Designing a small binder for a bacterial DUF3291 protein

How does a small protein grip a surface that offers little exposed grease? The site on this bacterial DUF3291 domain-containing protein is largely helical, with acidic, basic and polar side chains surrounding a few hydrophobic ones. A binder must pay for stripping water from those groups, and for pinning down long, flexible arginines and lysines.

The target sequence is: MHLAQVNLARPLGPMDGTTMSEFARAIEPMNRLAEQSPGFVWRLQGDEVNRLVGRVFGDSHLLVNLSVWRSVDALRDYTYQSGHAQYVRRRKEWFSTFGRPHYALWWVDEGHRPSPREAKQRLESLQAHGPTPDAFTFTHVFDPSGLDAEAG

The starting design, a 94-residue minibinder, is: MTPQEYDKPQEPFIKTFAEIRPAIANIEDEELRKRFQEEFRILSKPSADAKIALYEAIEENPGDASVLDPLTAKVMAAAADFYAFADEVRKAVQ

Modelled complex:
């Protein structure tokens, strides 16, 4: 099993504007950092797919990041233990608050590449039910068998 | 505390993390490499969990030292444990 993740962000202003400029310049370096990180498998990319993402989530201004990793540890280390961590901490400088969970994690079979529709369904499950084996967060992880692996 | 104030303590940790992970991977002694890889994982997770808690609290409680200061202390304590481990790795690979 591999770990899929989806992350949503709604920019506070135009991507080519002053407010977003630091974040916009960071996108390509952070994508390269993820691709070079231990345990990286795949990420959704491409212009035609970006249009599909806008239709699926019902908002063409949303930034959607969708990727697959070999383990929870691999994604957690990239997210919080690399130069990427500052963009998580400083998120409110660039993005509005959703009032609901903005990311979800779930297990997929090796070689599976989740679609934007699959990702939307997983995020909606998390938002409706909280963490379950079908969709969870870093603060409440389930292993591939569905057991609660990191409940404190 | 501002987001920038939390950044200062994180730069040494991120640099150490980036140094140590490949240093362990390059250890030729399989038993030592596996032992250090497991200890790396065991120490890295509490550090990341402390950051997750802190970053969520910054978003929900901006500027509230009574909430943020204890969480910052947990991040610093976990970092100190990782730094001690990093010194052990450095000595073993010199």
């Amino acid at each position: 099993m591999h770990l899929a993740q989806v992350n949503l962000a709604r920019p506070l202003g135009p991507m080519d504007g002053t407010t977003m400029s630091e974040f916009a310049r960071a996108i390509e370096p952070m994508n390269r950092l993820a691709e070079q990180s231990p345990g990286f498998v795949w990420r959704l990319q491409g212009d035609e797919v970006n249009r599909l993402v806008g239709r699926v989530f019902g908002d063409s201004h949303l930034l959607v990041n969708l990727s697959v990793w070999r383990s929870v540890d691999a994604l957690r280390d990239y997210t919080y233990q690399s130069g990427h961590a500052q963009y998580v901490r400083r998120r409110k400088e660039w993005f509005s608050t959703f009032g609901r969970p903005h990311y979800a994690l779930w297990w997929v079979d090796e070689g599976h590449r989740p679609s934007p529709r699959e990702a939307k369904q997983r995020l909606e499950s998390l938002q409706a039910h909280g963490p379950t084996p079908d969709a969870f967060t870093f603060t409440h992880v389930f292993d591939p068998s569905g057991l609660d692996a990191e409940a404190g | 505390m501002t987001p920038q104030e939390y950044d200062k303590p994180q730069e040494p940790f991120i640099k150490t993390f980036a140094e140590i992970r490949p240093a362990i991977a390059n250890i030729e002694d399989e038993e030592l490499r596996k032992r250090f890889q497991e200890e790396f994982r065991i120490l890295s997770k509490p550090s990341a969990d402390a950051k997750i808690a802190l970053y969520e609290a910054i978003e929900e409680n901006p500027g509230d030292a009574s909430v943020l200061d204890p969480l910052t202390a947990k991040v610093m304590a976990a970092a100190a444990d990782f730094y001690a481990f990093a010194d052990e790795v450095r000595k073993a690979v010199q």

All structures and outcomes here are a structural model's predictions, plausible but untested by experiment.

The binder's first helix lies against target Asp77, Gln81 and Ser82, while its second runs from Asp73 past Tyr80 to Lys92. Each step mutates the binder and is compared with the working design, the best version so far.

We begin with Y55F and I58E on the second helix. Binder Tyr55 rests against target Tyr80, Val88 and Arg89, and Ile58 against Arg89. The modelled interface improves, and this becomes the working design. Phe55 still meets Tyr80 and Arg89, Glu58 forms a salt bridge with Arg89, and binder Glu59 gains one with target Arg91. Acids plausibly suit this basic patch, though the two mutations cannot be credited separately.

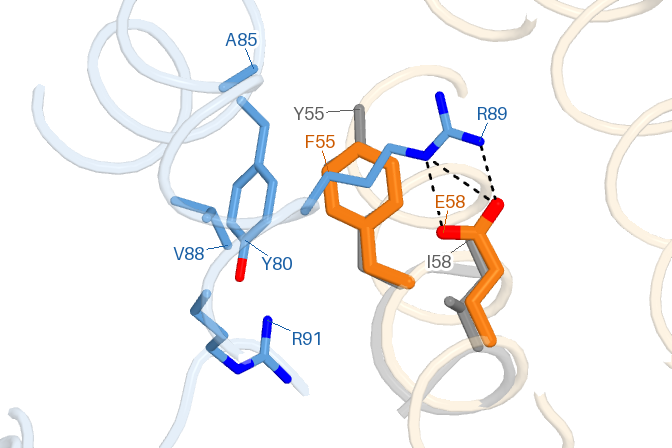
Y55F and I58E near target Tyr80, Val88, Arg89 and Arg91, with old side chains gray, new ones orange and target residues blue. These views use one predicted model apiece and draw its polar contacts as dashes; the text follows the consensus of the predictions, so the two can differ.

Step two combines D7E and F17L. The binder's loop residue Asp7 pairs with target Arg89, and Phe17 in the first helix covers Asp77 and Gln81. The result scores far below the working design. Glu7 only grazes Gln86 and Arg89, and Leu17 reaches Gln81 but not Asp77. Either the broken salt bridge or the missing ring could be responsible.

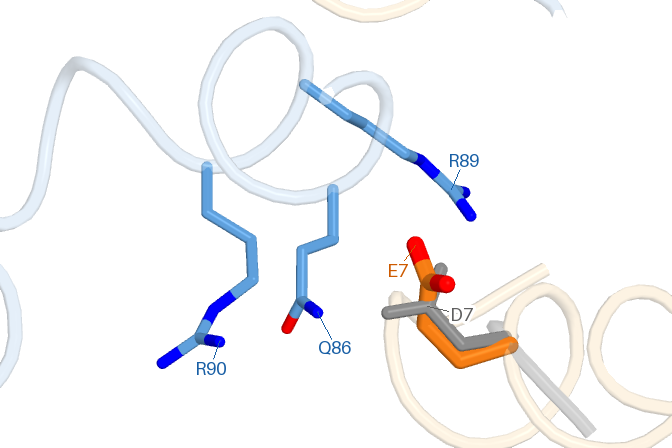
D7E beside target Gln86, Arg89 and Arg90.

Next come F17N and K45S, replacing that same ring and a second-helix lysine that sits against the like-charged target Arg76. The modelled interface deteriorates sharply. Ser45 hydrogen-bonds to target Asp73, but Asn17 loses Asp77, and binder Glu58 loses its bridge to Arg89. Both replacements of Phe17 give up Asp77, suggesting that the broad ring matters, although neither is tested alone.

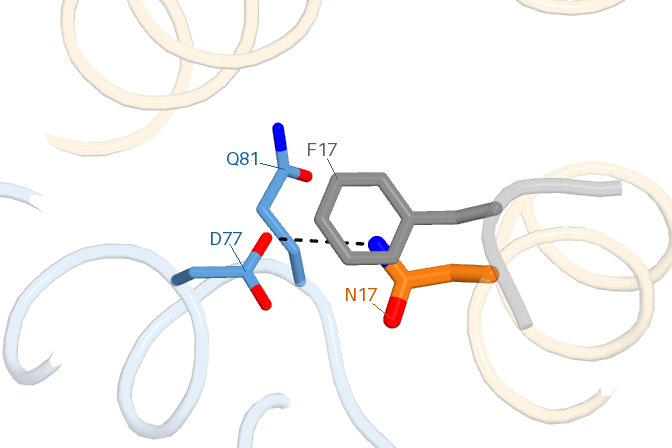
F17N beside target Asp77 and Gln81.

Step four pairs I14S with S47V. Binder Ile14 leans on target Ser82, and Ser47 hydrogen-bonds to Gln81. The score hardly moves, so neither is kept. Ser14 bonds to the backbone of Gln81 and Ser82, while Val47 only brushes Gln81. The binder shifts, gaining contacts with Arg91 as its Ser44 loses side-chain hydrogen bonds to Asp77 and Gln81. Gains and losses may simply cancel.

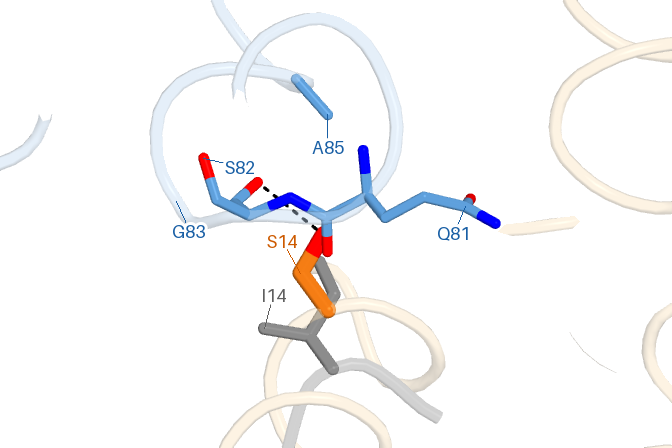
I14S beside target Gln81, Ser82 and Gly83.

I52V shortens a second-helix residue that nestles against target Tyr80 and Phe138. This variant scores well below the working design. Val52 touches both rings, but binder Ser44 loses its bonds to Asp77 and Gln81. Perhaps the smaller side chain fills the space poorly and changes how the helix sits.

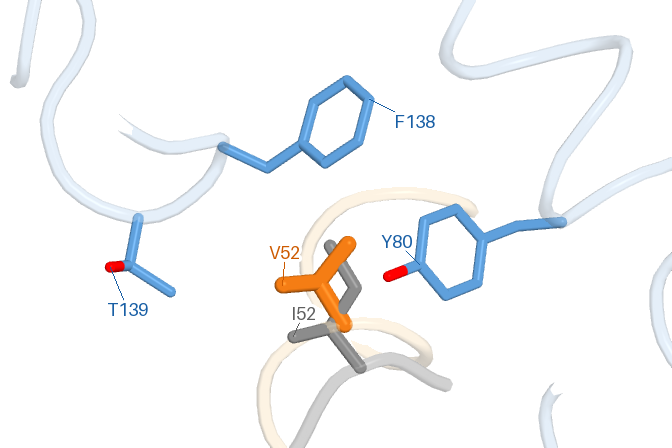
I52V beside target Tyr80, Phe138 and Thr139.

Further along that helix, E59D shortens the acid paired with target Arg91. The modelled interface is essentially unchanged, and Glu59 stays. Asp59 keeps the salt bridge and also contacts Lys92, so either length seems able to deliver the charge.

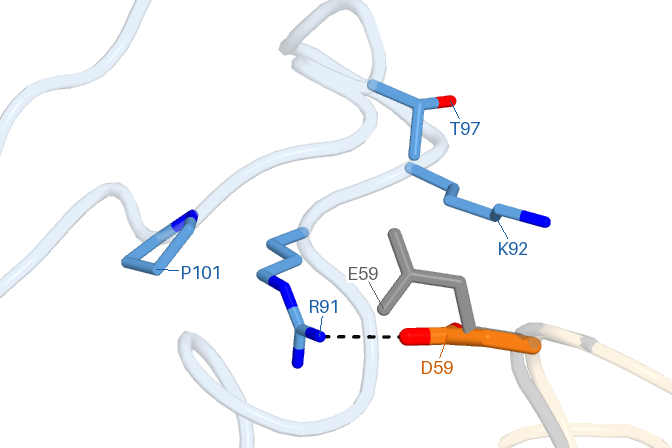
E59D beside target Arg91, Lys92 and Thr97.

F13G removes a first-helix ring that lies on target Gln81. A steep deterioration follows. Gly13 makes no lasting contact, and the binder moves, pulling its Ile14 off Ser82 and its Phe17 off Asp77. The ring probably helps seat this helix, and glycine's flexibility may also weaken the helix itself.

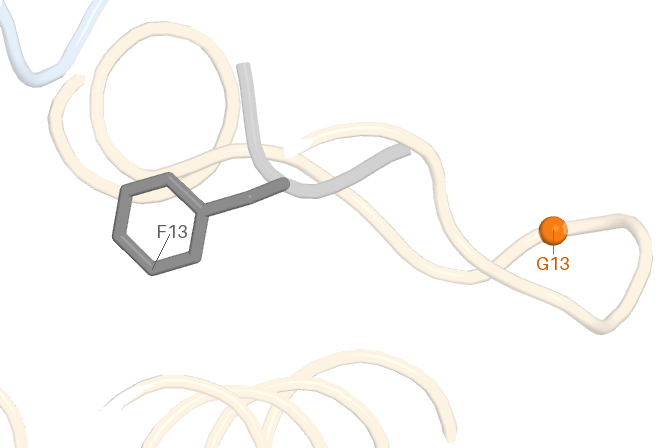
F13G, with the old binder laid onto the new pose and no target residue close enough to draw.

Step eight brings S47Q and K51F. Binder Ser47 and Lys51 both hydrogen-bond to target Gln81, and the lysine also bonds to the backbone of Tyr80. The pair scores much lower. Gln47 keeps its bond, but Phe51 trades polar contacts for packing against Tyr80, Ala85 and Arg89. Binder Phe55 loses Tyr80, and Ser44 loses its bonds to Asp77 and Gln81. A ring cannot replace lysine's hydrogen bonds, a likely cost, though the longer Gln47 may contribute.

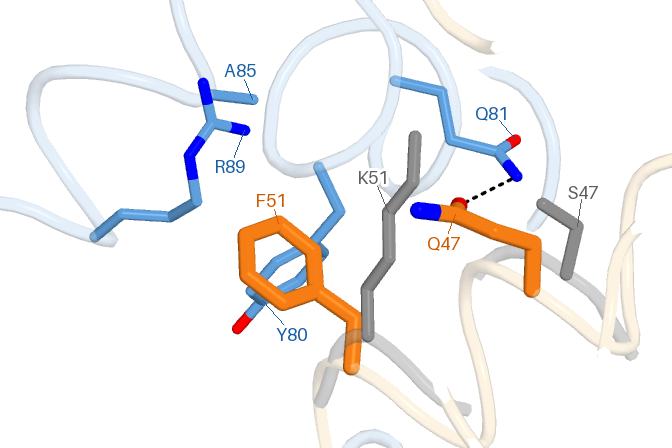
K51F and S47Q beside target Tyr80, Gln81, Ala85 and Arg89.

I14V trims the binder residue resting on target Ser82. It scores above the working design and is carried forward, joining Phe55 and Glu58. Val14 still rests on Ser82, and binder Tyr6 loses contact with Arg89. A smaller side chain may fit more comfortably here, but the contacts offer no clear explanation.

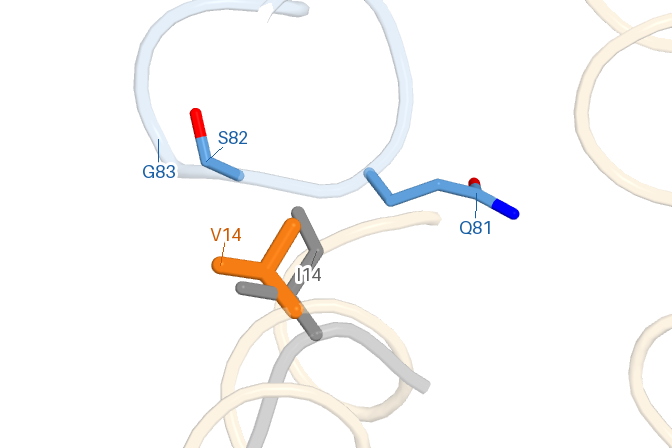
I14V beside target Gln81, Ser82 and Gly83.

With A48N, an amide replaces a second-helix methyl group tucked against target Arg76 and Gln81. The modelled interface deteriorates badly. Asn48 hydrogen-bonds to Asp77 and Gln81, the very partners that binder Ser44 loses as the pose shifts. The larger residue appears to crowd a close fit and displace existing bonds.

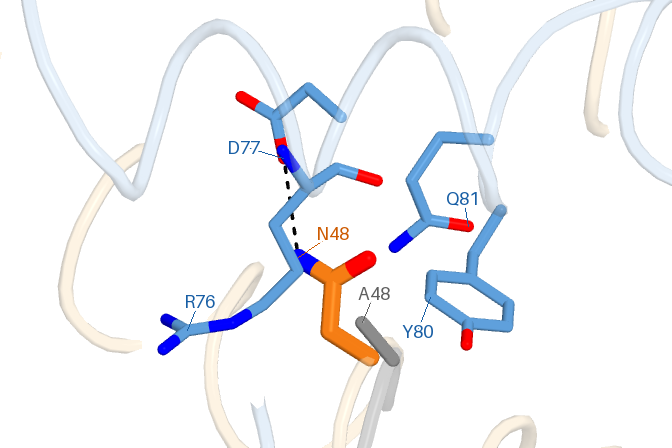
A48N among target Arg76, Asp77, Tyr80 and Gln81.

L54Y alters a second-helix leucine that only skims target Arg89. The score falls far below that of the working design. Tyr54 finds no stable partner on the target, the binder repositions, and its Ser44 again loses Asp77 and Gln81 as side-chain partners. The effect looks indirect, perhaps arising from bulk that disturbs the binder's own packing.

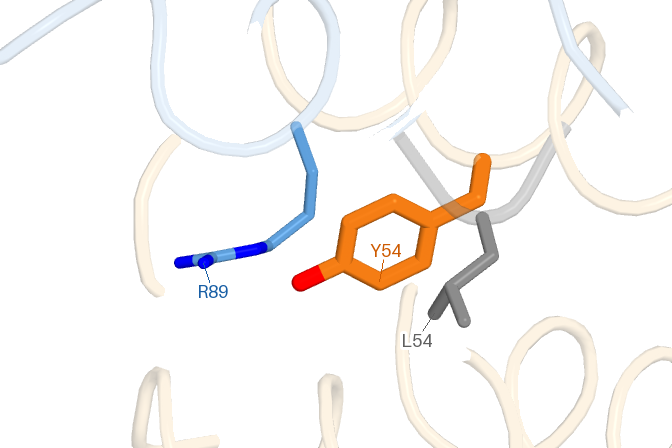
L54Y near target Arg89.

Step twelve is E56D, at a second-helix position with no persistent target contact. It scores level with the working design and is set aside. Asp56 does form a salt bridge with target Arg91, but binder Glu59 already serves that arginine, so another acid may add little.

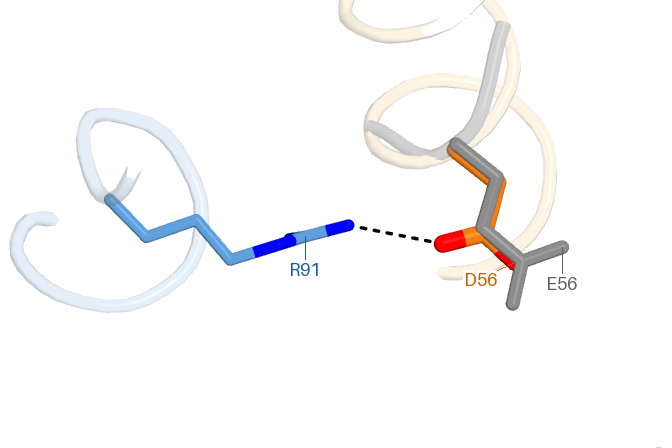
E56D beside target Arg91.

I52M revisits the isoleucine against target Tyr80 and Phe138. The modelled interface holds steady, and Ile52 remains. Met52 packs against both rings. Taken with the valine result, this suggests that the spot needs enough hydrophobic bulk but tolerates different shapes.

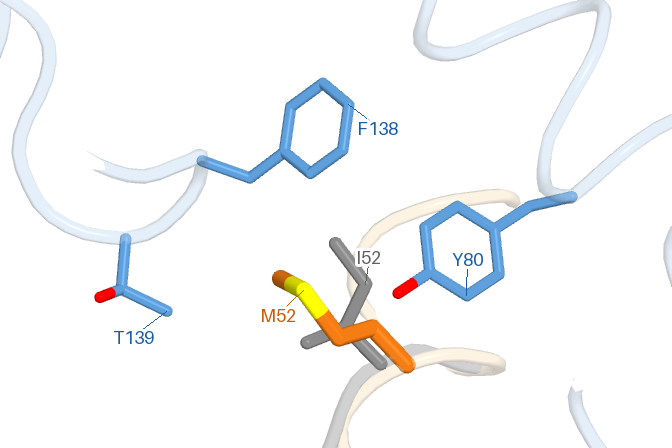
I52M beside target Tyr80, Phe138 and Thr139.

P12A and E59D are then tried together. Binder Pro12, in the first helix, has no regular target contact, while Glu59 now engages target Arg91, Lys92 and Thr97. There is no appreciable change, and both are dropped. Ala12 stays clear of the target, and Asp59 keeps Arg91 and Lys92 without the Thr97 hydrogen bond, which therefore seems dispensable.

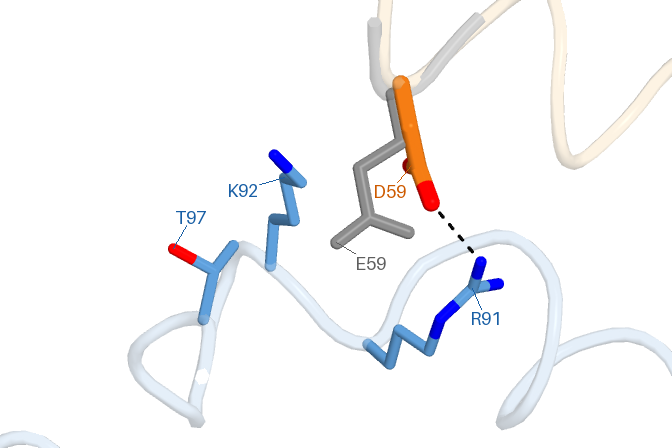
E59D beside target Arg91, Lys92 and Thr97.

F40H swaps a second-helix ring that makes only glancing contact with target Asp77. The two versions score about alike, so Phe40 is retained. His40 is just as peripheral, which probably explains the indifference.

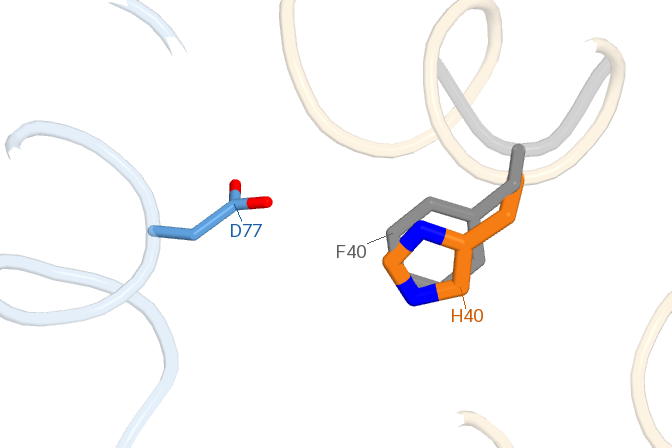
F40H near target Asp77.

F13Y adds a hydroxyl to the binder ring lying on target Gln81. The modelled interface deteriorates markedly. Tyr13 keeps the packing and hydrogen-bonds to Gln81, but binder Ser44 and Ser47 lose their side-chain bonds to that residue, and Ser44 also loses Asp77. The hydroxyl seems to compete with an established network. With glycine also faring poorly, this position appears to favor a plain ring.

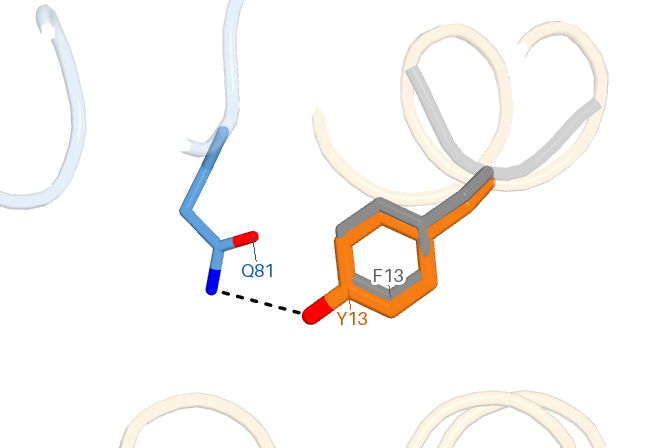
F13Y beside target Gln81.

Step seventeen makes Q4F and E58F. Binder Gln4, in a loop, has no consistent target contact, whereas Glu58 pairs with target Arg89. The variant scores below the working design. Phe4 remains unengaged, and Phe58 hardly reaches Arg89. The lost salt bridge is the likelier cause, though an effect of Phe4 cannot be excluded.

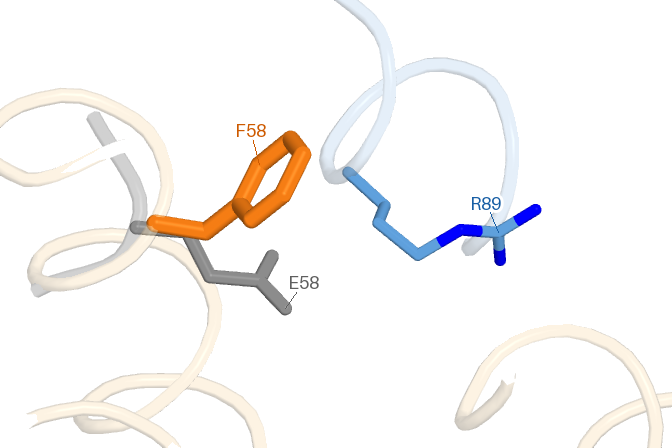
E58F beside target Arg89.

The best design overall carries I14V, Y55F and I58E. It scores above the starting design, and its interface is predicted with confidence.

Its sequence is: MTPQEYDKPQEPFVKTFAEIRPAIANIEDEELRKRFQEEFRILSKPSADAKIALFEAEEENPGDASVLDPLTAKVMAAAADFYAFADEVRKAVQ

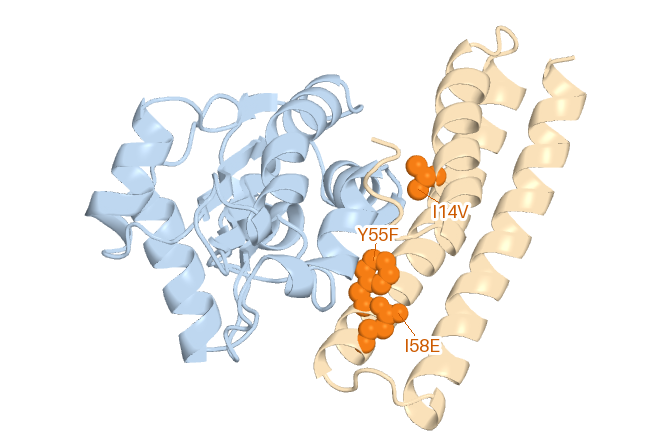
The final complex, with the target pale blue, the binder pale orange and side chains that differ from the start as orange spheres.

What does this target want? Around its Asp77 and Gln81, the predictions favor a close polar fit: binder Ser44, Ser47 and Lys51 supplying hydrogen bonds, a small Ala48, and Arg21 pairing with Asp77. Phenylalanines at binder positions 13 and 17 cover this region, with valine preferred to isoleucine at 14. Target Tyr80 and Phe138 call for a substantial hydrophobic residue at 52, either isoleucine or methionine, with Phe55 alongside on Tyr80. The basic patch of Arg89, Arg91 and Lys92 suits acids: Asp7, Glu58, and either glutamate or aspartate at 59.

The predictions argue against shrinking binder positions 13 or 52, enlarging 48 or 54, and probably against replacing Phe17 or Lys51. They also discourage extra hydrogen-bonding groups that compete for target Gln81. Many of the largest setbacks disturb the bonds made by binder Ser44, although one neutral step loses them too, so a new contact is best judged alongside whatever it displaces.